Target, a DUF302 domain-containing protein from a Dehalococcoidia bacterium: MSSSPVLQFRIDLPFAAAEEAVRAALAVEGFGILTEVNVAAVFKSRLGLDTPPQKLLGACNPDLAHASLEAEPSVGAFLPCGVALREGEAPGQTLVALQNPALLAGMFSTPGLETPSLDATTRLTRALSSIGSPV

Starting nanobody (both chains are numbered sequentially): QVQLQESGGGLVQAGGSLRLSCTYSGQTSSIVLMGWFRQAPGKERETVATILFVNGNTQYADAVKGRFTISRDNAKDTVYLEMNSLKPEDTAVYYCASIYKVSEDGYEYNWGQGTQVTVSS

The predicted pose of the binder on its target:
Amino acid sequence: MSSSPVLQFRIDLPFAAAEEAVRAALAVEGFGILTEVNVAAVFKSRLGLDTPPQKLLGACNPDLAHASLEAEPSVGAFLPCGVALREGEAPGQTLVALQNPALLAGMFSTPGLETPSLDATTRLTRALSSIGSPV
Amino acid sequence: QVQLQESGGGLVQAGGSLRLSCTYSGQTSSIVLMGWFRQAPGKERETVATILFVNGNTQYADAVKGRFTISRDNAKDTVYLEMNSLKPEDTAVYYCASIYKVSEDGYEYNWGQGTQVTVSS
Repeated sequence: MSSSPVLQFRIDLPFAAAEEAVRAALAVEGFGILTEVNVAAVFKSRLGLDTPPQKLLGACNPDLAHASLEAEPSVGAFLPCGVALREGEAPGQTLVALQNPALLAGMFSTPGLETPSLDATTRLTRALSSIGSPV
Repeated sequence: QVQLQESGGGLVQAGGSLRLSCTYSGQTSSIVLMGWFRQAPGKERETVATILFVNGNTQYADAVKGRFTISRDNAKDTVYLEMNSLKPEDTAVYYCASIYKVSEDGYEYNWGQGTQVTVSS
């Protein structure tokens, strides 16, 4: 049972290849990427800082998102599901942090939100476990 | 754009072995990942094993670690699942799947038709 707001995985691939694997694995589970922020590029352009690769993705499974928003419209503040990639400490390693939908659903206590949130958690965990290890 | 053909399923006694094959064709250079998935009656489809095409890294479901092996033969455009020490709980329809890149930001997946594996006690 996870009480963490995030689910974390290690992928033994360099950042660009890891991102490709993440996008592909999420697609198997019906999650497309709707939003993207290249954090390293933002820090370079806005602050003049050179930082390791880091990217924030917003993943959406439309059926699960529709069910969640019908049950609890305000859950939209937490959608699409956050997927944060960052360079790991070892060469050839990338770390991925996923939003924990089941935990978020528990915070709302809304009937009808639990099922799509558990389904999302299951699918996201299965996707990342197909390309990496939980940490 | 990627076509898959599974084979190798069947009936086997508990403790036995089977080897599943999945031959892929079409635009195979865009394949990112292939894997084996299974679905038992009344249950959701679950991941069994995956292989990344970029470096050959594999992942396995806990229930099959140490008993199943996924591998790839590039000369035959085939991914295999070697299943040893089979248990009745491994009874399911096994599906091969590929995920491949179709555009800079687009991915598609395809599933095979499935092959029945039945493990008798």

All structures and binding outcomes here are computed from a model's view of the interface, and none is measured.

## Mutant 1

The swaps p.Val32Ile + p.Thr50Ser + p.Asp105Ala + p.Tyr109Phe rank worse than the starting nanobody, which remains the working design. Originally, binder Val32 in CDR1 rests on target Ala24, and Thr50 in CDR2 hydrogen-bonds to the backbone of target Ser130. In CDR3, Asp105 grazes target Arg23 and Tyr109 covers target Ala27 and Val28. The mutant cannot be placed reliably on the target, so the contacts do not identify a culprit.

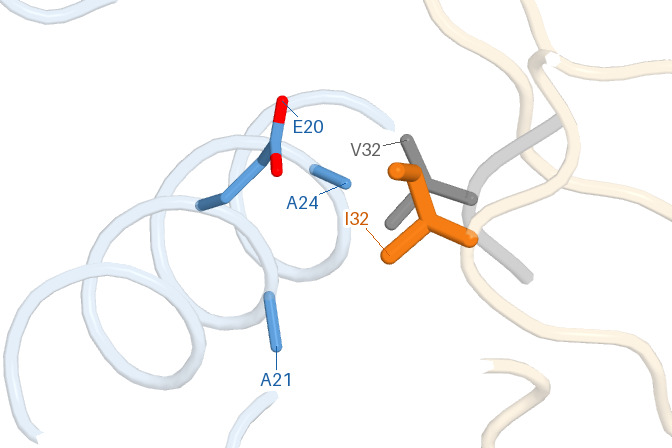
The p.Val32Ile swap, with the old side chain gray, the new one orange, and target Glu20, Ala21 and Ala24 blue. Dashes in these pictures mark polar contacts in a single prediction; the description keeps to bonds found in a majority of the models.

## Mutant 2

With p.Val32Ile + p.Asn57Gly, the predicted effect is negative. Isoleucine adds a carbon where binder Val32 meets target Ala24, while glycine removes a CDR2 side chain that only brushes target Asp12. No dependable binding arrangement emerges. Crowding at the target helix or a more flexible CDR2 could be responsible, but neither swap is tested alone.

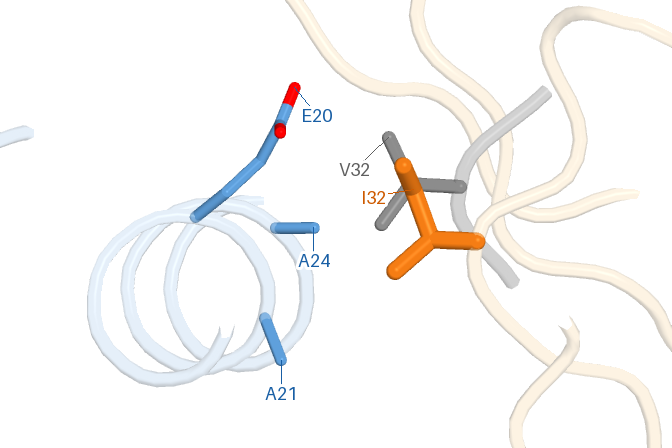
The p.Val32Ile swap beside target Glu20, Ala21 and Ala24.

## Mutant 3

The pair p.Ile99Leu + p.Tyr107Asn is predicted to be deleterious. In the working design's CDR3, Ile99 sits against target Ala24 and Val28, and Tyr107 lies along target Glu20, Arg23 and Ala24. The mutant's placement is uncertain. A small, polar asparagine probably cannot cover this helical surface as an aromatic ring does, though the pairing leaves that an inference.

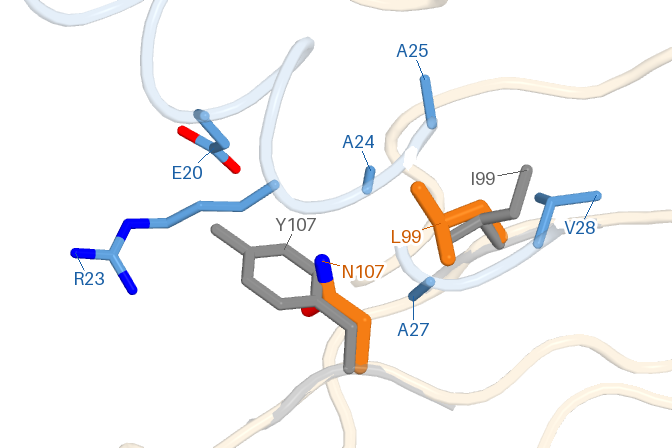
The p.Ile99Leu + p.Tyr107Asn mutant laid onto the working design's pose, with target Glu20, Arg23, Ala24 and Val28.

## Mutant 4

The combination p.Val32Ile + p.Ile99Leu + p.Lys101Arg + p.Tyr109Arg is predicted to be roughly neutral and is not kept. Binder residue 32 shifts from target Ala24 to Glu20, while Leu99 retains target Ala24 and Val28. In CDR3, Arg101 forms a salt bridge with target Glu20, which lysine scarcely reached. Binder Arg109 gives up target Ala27 but stays on Val28 and hydrogen-bonds to its backbone.

Elsewhere, binder Leu52 gains target Ile131, and framework Arg45 loses a backbone hydrogen bond with target Arg126. The gains and losses may simply cancel.

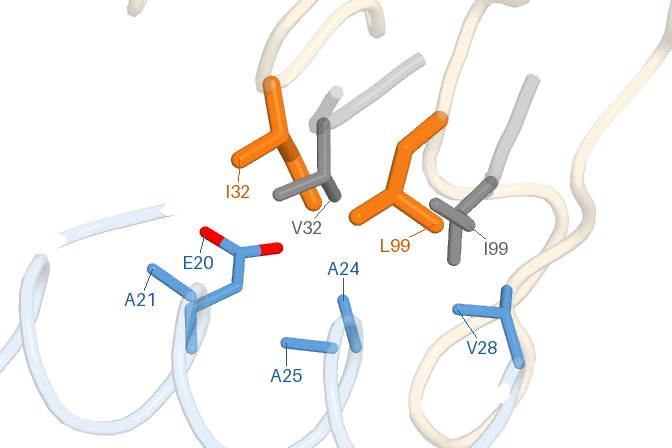
The p.Val32Ile + p.Ile99Leu swaps facing target Glu20, Ala21, Ala24, Ala25 and Val28.

## Mutant 5

Predicted affinity falls with p.Thr50Ala + p.Leu52Tyr. In the working design's CDR2, Thr50 hydrogen-bonds to the target's Ser130 backbone and Leu52 leans on target Leu13. Alanine has no hydroxyl to offer, and tyrosine may be too bulky for leucine's place. Either could matter, but the mutant yields no trustworthy geometry to check.

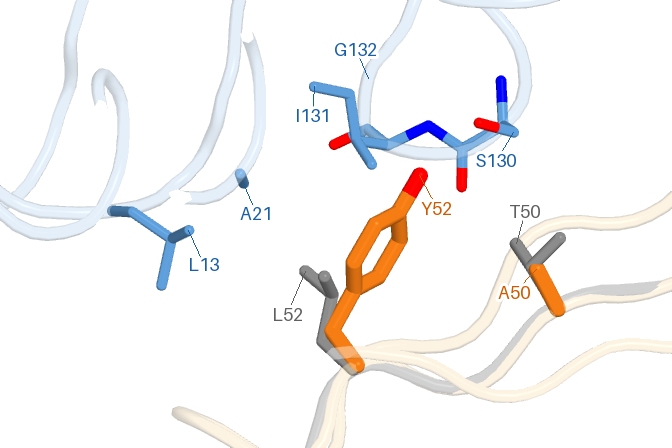
The p.Thr50Ala + p.Leu52Tyr mutant overlaid on the working design's pose, near target Leu13, Ser130 and Ile131.

## Mutant 6

With p.Leu33Tyr, the modelled interface improves, and this mutant becomes the working design. Leu33 in CDR1 only skims target Ser130 and Ile131, whereas tyrosine presses against both and reaches target Ala24 and Ala25. Binder Val32 also gains target Ala21, and binder Leu52 gains target Ile131. This lone swap earns the credit, probably because the larger ring fills space between the target's two helical segments.

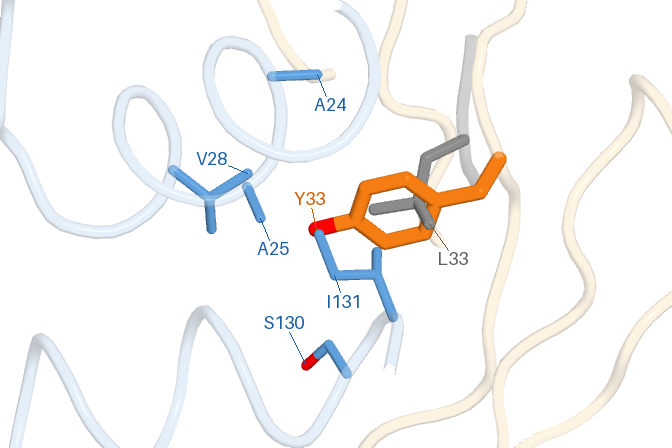
The p.Leu33Tyr swap among target Ala24, Ala25, Val28, Ser130 and Ile131.

## Mutant 7

Adding p.Val54Ala + p.Ile99Val is predicted to be beneficial, so both swaps carry forward. In CDR2, Val54 rests against target Leu13, while alanine only brushes Leu13 and Ala17. Binder Val99 meets target Ala24 and Val28 just as isoleucine did. Both side chains shrink without adding any firm contact, so the contacts leave this gain unexplained.

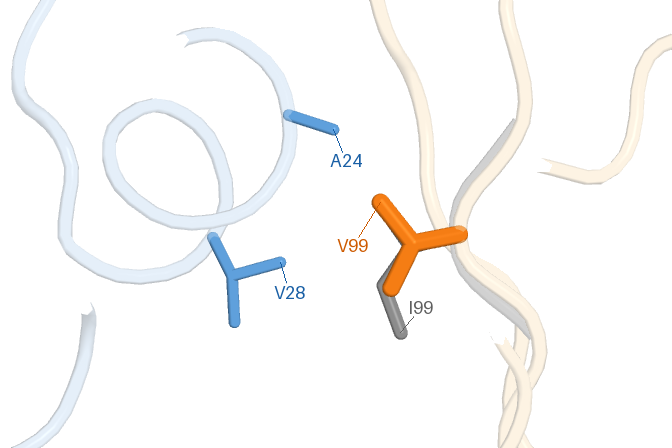
The p.Ile99Val swap opposite target Ala24 and Val28.

## Mutant 8

The mutant p.Val99Leu + p.Lys101Arg ranks better and replaces the working design. Binder residue 99 keeps target Ala24 and Val28. Binder Lys101 by now has a salt bridge to target Glu20, which arginine preserves. Meanwhile, binder Val32 loses contact with target Glu20, and binder Tyr33 with target Ala24 and Ala25.

Leucine may fit the nonpolar patch more snugly, and arginine's guanidinium may pair better with the carboxylate. The contacts establish neither idea, and the two contributions cannot be separated.

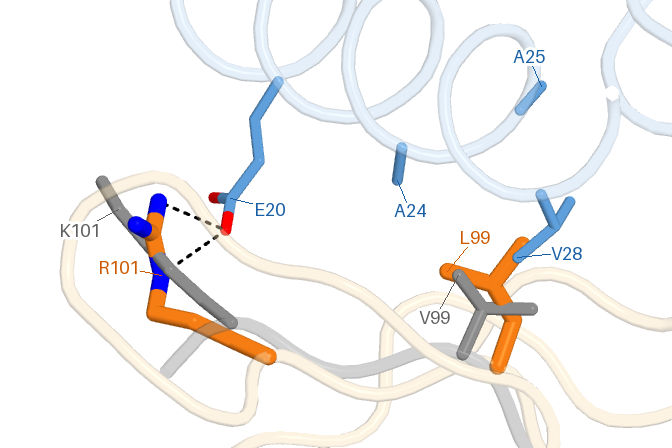
The p.Val99Leu + p.Lys101Arg swaps with target Glu20, Ala24, Ala25 and Val28.

## Mutant 9

The predicted effect of p.Glu108Gly is strongly negative, and glutamate stays. Glu108 in CDR3 hardly touches target Val28, and glycine makes no lasting contact. Other residues shift, however: binder Tyr33 loses target Ser130 but regains Ala25, and binder Tyr107 loses target Ala27. Binder Val32 recovers target Glu20, and framework Glu44 gains a salt bridge to target Arg126. Glycine may loosen CDR3 and change how the whole nanobody sits.

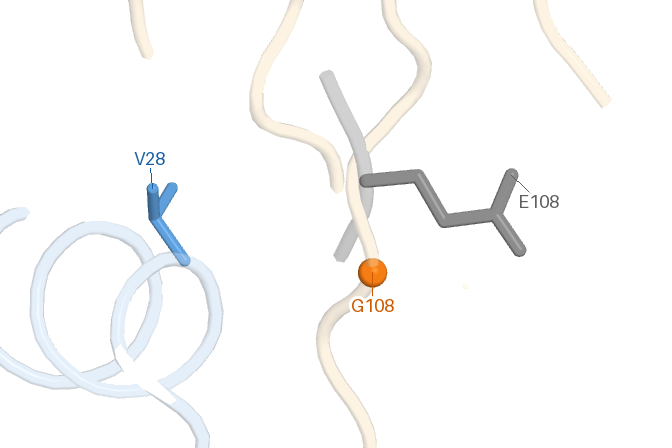
The p.Glu108Gly swap near target Val28.

## Mutant 10

Predicted affinity rises with p.Met34Val + p.Val102Tyr + p.Gly106Lys + p.Tyr109Arg, and all four enter the working design. Position 34 in CDR1 and positions 102 and 106 in CDR3 have no persistent target contact before or after. Binder Arg109 lies against target Val28, as the tyrosine did. The contacts do not account for the gain; an indirect effect on loop shape or charge is possible, but no single swap can be credited.

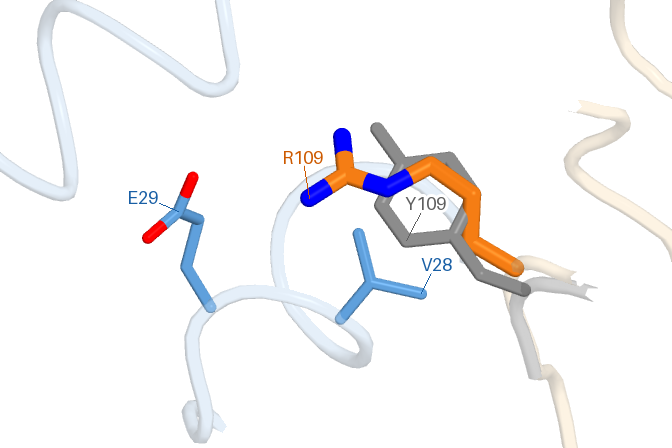
The p.Tyr109Arg swap beside target Val28 and Glu29.

## Mutant 11

With p.Gln59Trp, the modelled interface deteriorates sharply. Gln59 in CDR2 fits against target Ile131 and Gly132, where a helix gives way to a loop. With tryptophan, the nanobody finds no convincing position. The rigid indole is probably too large for this spot, or a poor replacement for a polar amide beside the target backbone.

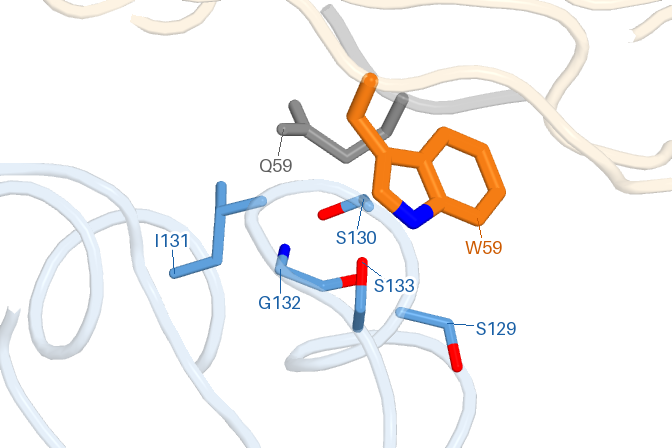
The p.Gln59Trp swap alongside target Ser129 through Ser133.

## Mutant 12

The single swap p.Arg109Ile ranks worse, so arginine is retained. Both side chains contact target Val28, and binder Asn57 even gains packing against target Asp12. A more hydrophobic partner for Val28 is therefore not enough. Arginine's reach, or its charge near target Glu29, may suit the site better than a short, branched side chain, although no salt bridge is seen there.

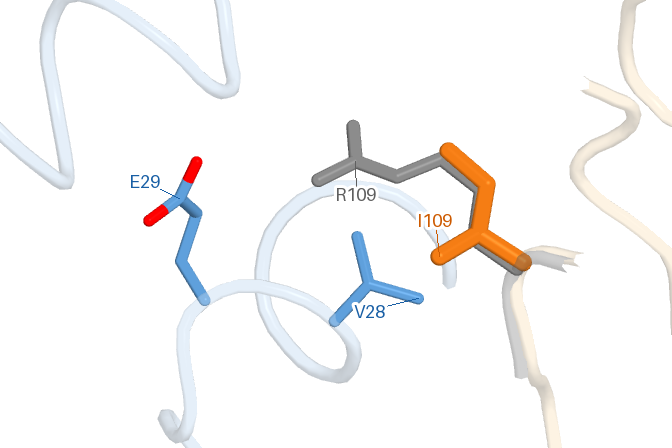
The p.Arg109Ile swap next to target Val28 and Glu29.

## Mutant 13

Together, p.Tyr33Asn + p.Thr50His + p.Ala54Asp + p.Tyr107Lys are predicted to be highly deleterious. In the working design, Tyr33 covers target Ser130 and Ile131, Thr50 bonds to the Ser130 backbone, and Ala54 grazes target Leu13. Binder Tyr107 hydrogen-bonds to target Glu20 and stretches over Arg23, Ala24 and Ala27. The mutant's orientation is unresolved. Losing two tyrosine rings, enlarging residue 50 and putting a charge beside a leucine could each contribute.

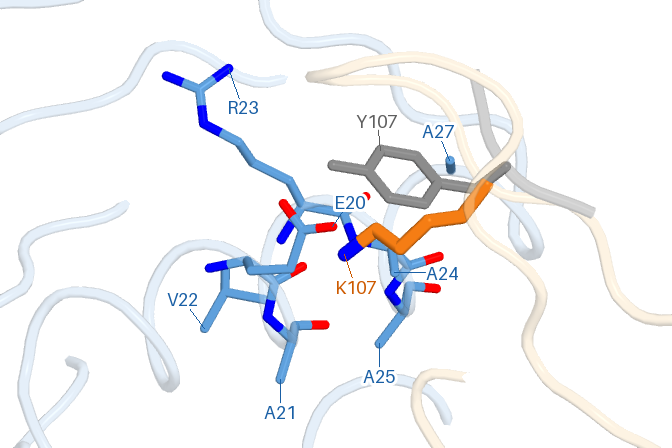
The p.Tyr107Lys swap superposed on the working design's pose, with target Glu20, Arg23, Ala24 and Ala27.

## Mutant 14

Predicted affinity falls steeply for p.Tyr33Lys + p.Leu99Asp + p.Arg101Leu + p.Tyr107Phe. The binder loses its ring against target Ser130 and Ile131, and acquires a carboxylate where Leu99 met nonpolar target Ala24, Ala25 and Val28. Both polar links to target Glu20, the Arg101 salt bridge and the Tyr107 hydrogen bond, are also at stake. Any of these changes could be costly, and there is no reliable complex to distinguish them.

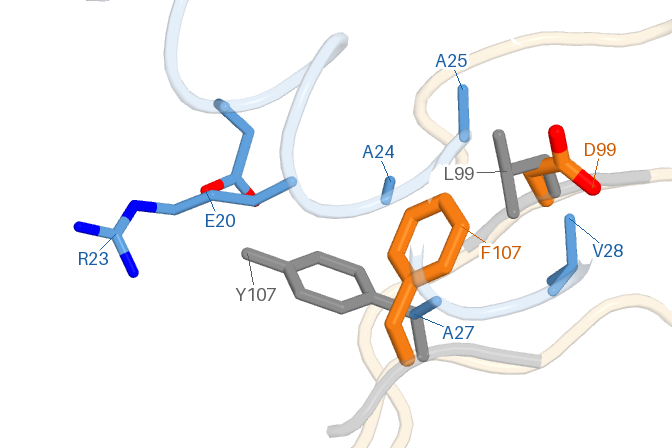
The p.Leu99Asp + p.Tyr107Phe swaps laid onto the working design's pose, with target Glu20, Ala24, Ala25 and Val28.

## Mutant 15

The pair p.Leu52Ser + p.Leu99Asn ranks far worse. Binder Leu52 spans target Leu13 and Ile131, and binder Leu99 covers target Ala24, Ala25 and Val28. With both made polar, the model settles on no clear binding mode. These nonpolar target side chains offer serine and asparagine no hydrogen bonds, so lost hydrophobic packing is a likely cause, at either site or both.

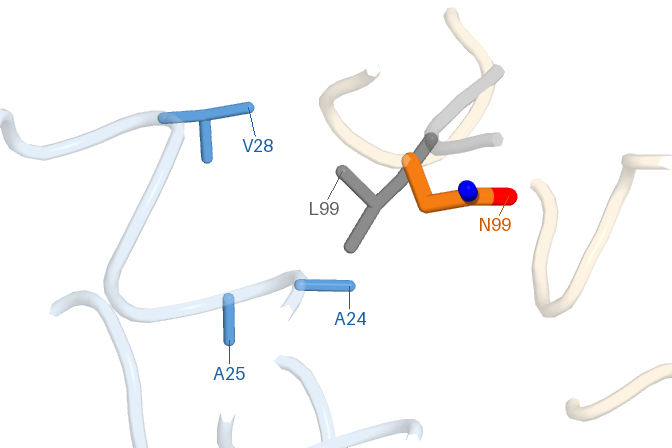
The p.Leu99Asn swap overlaid on the working design's pose, facing target Ala24, Ala25 and Val28.

## Mutant 16

For p.Thr50Arg + p.Asn57Ser, the predicted effect is strongly negative. Binder Arg50 keeps a hydrogen bond to the target's Ser130 backbone and adds one to that of Ile131, while its packing moves from Ser130 to Ile131. Binder Ser57 only brushes target Asp12, losing asparagine's bond to that backbone. Binder Gln59 gains bonds to the backbone of target Ser129 and Gly132 but stops packing against Gly132.

The new hydrogen bonds do not compensate, perhaps because arginine is costly to accommodate or because the Asp12 link matters.

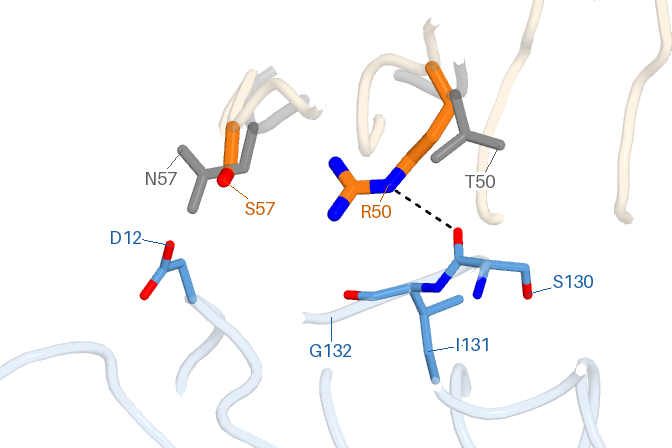
The p.Thr50Arg + p.Asn57Ser swaps with target Asp12, Ser130, Ile131 and Gly132.

## What this target wants

The best design is mutant 10, which ranks far better than the start and has a confidently predicted interface. It carries p.Leu33Tyr + p.Met34Val + p.Val54Ala + p.Ile99Leu + p.Lys101Arg + p.Val102Tyr + p.Gly106Lys + p.Tyr109Arg.

Final sequence: QVQLQESGGGLVQAGGSLRLSCTYSGQTSSIVYVGWFRQAPGKERETVATILFANGNTQYADAVKGRFTISRDNAKDTVYLEMNSLKPEDTAVYYCASLYRYSEDKYERNWGQGTQVTVSS

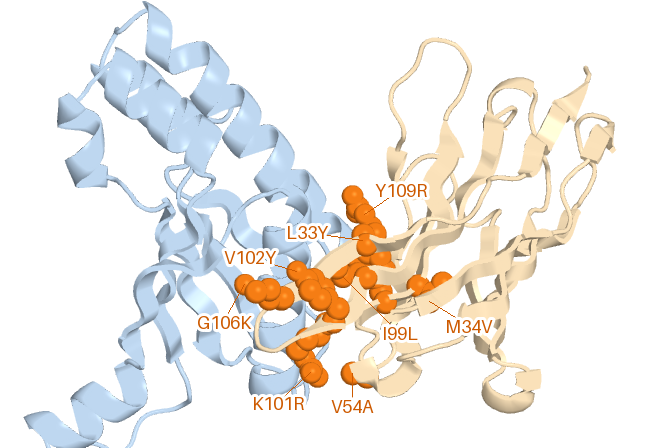
The final complex, with the target pale blue, the binder pale orange, and side chains that differ from the start as orange spheres.

The predictions favor a binder that covers both helical segments and the neighboring loop. Binder Tyr33, against target Ser130 and Ile131, is the only gain traced to a single swap. Nearby, the favored CDR2 has a small hydroxyl side chain, Thr50, at the Ser130 backbone, aliphatic Leu52 between target Leu13 and Ile131, and slender Gln59 at target Gly132. Binder Asn55 and Asn57 supply hydrogen bonds to the target's Asp12 backbone.

Along the other helix, the favored design sets nonpolar Val32 against target Ala21 and Leu99 against target Ala24, Ala25 and Val28. Its positive Arg101 and aromatic Tyr107 engage target Glu20, and its long Arg109 meets target Val28.

Single swaps argue against tryptophan at binder position 59, glycine at 108 and isoleucine at 109. With less certainty, combined swaps argue against polar residues at 52 and 99, bulky ones at 50, and replacing the tyrosines at 33 and 107.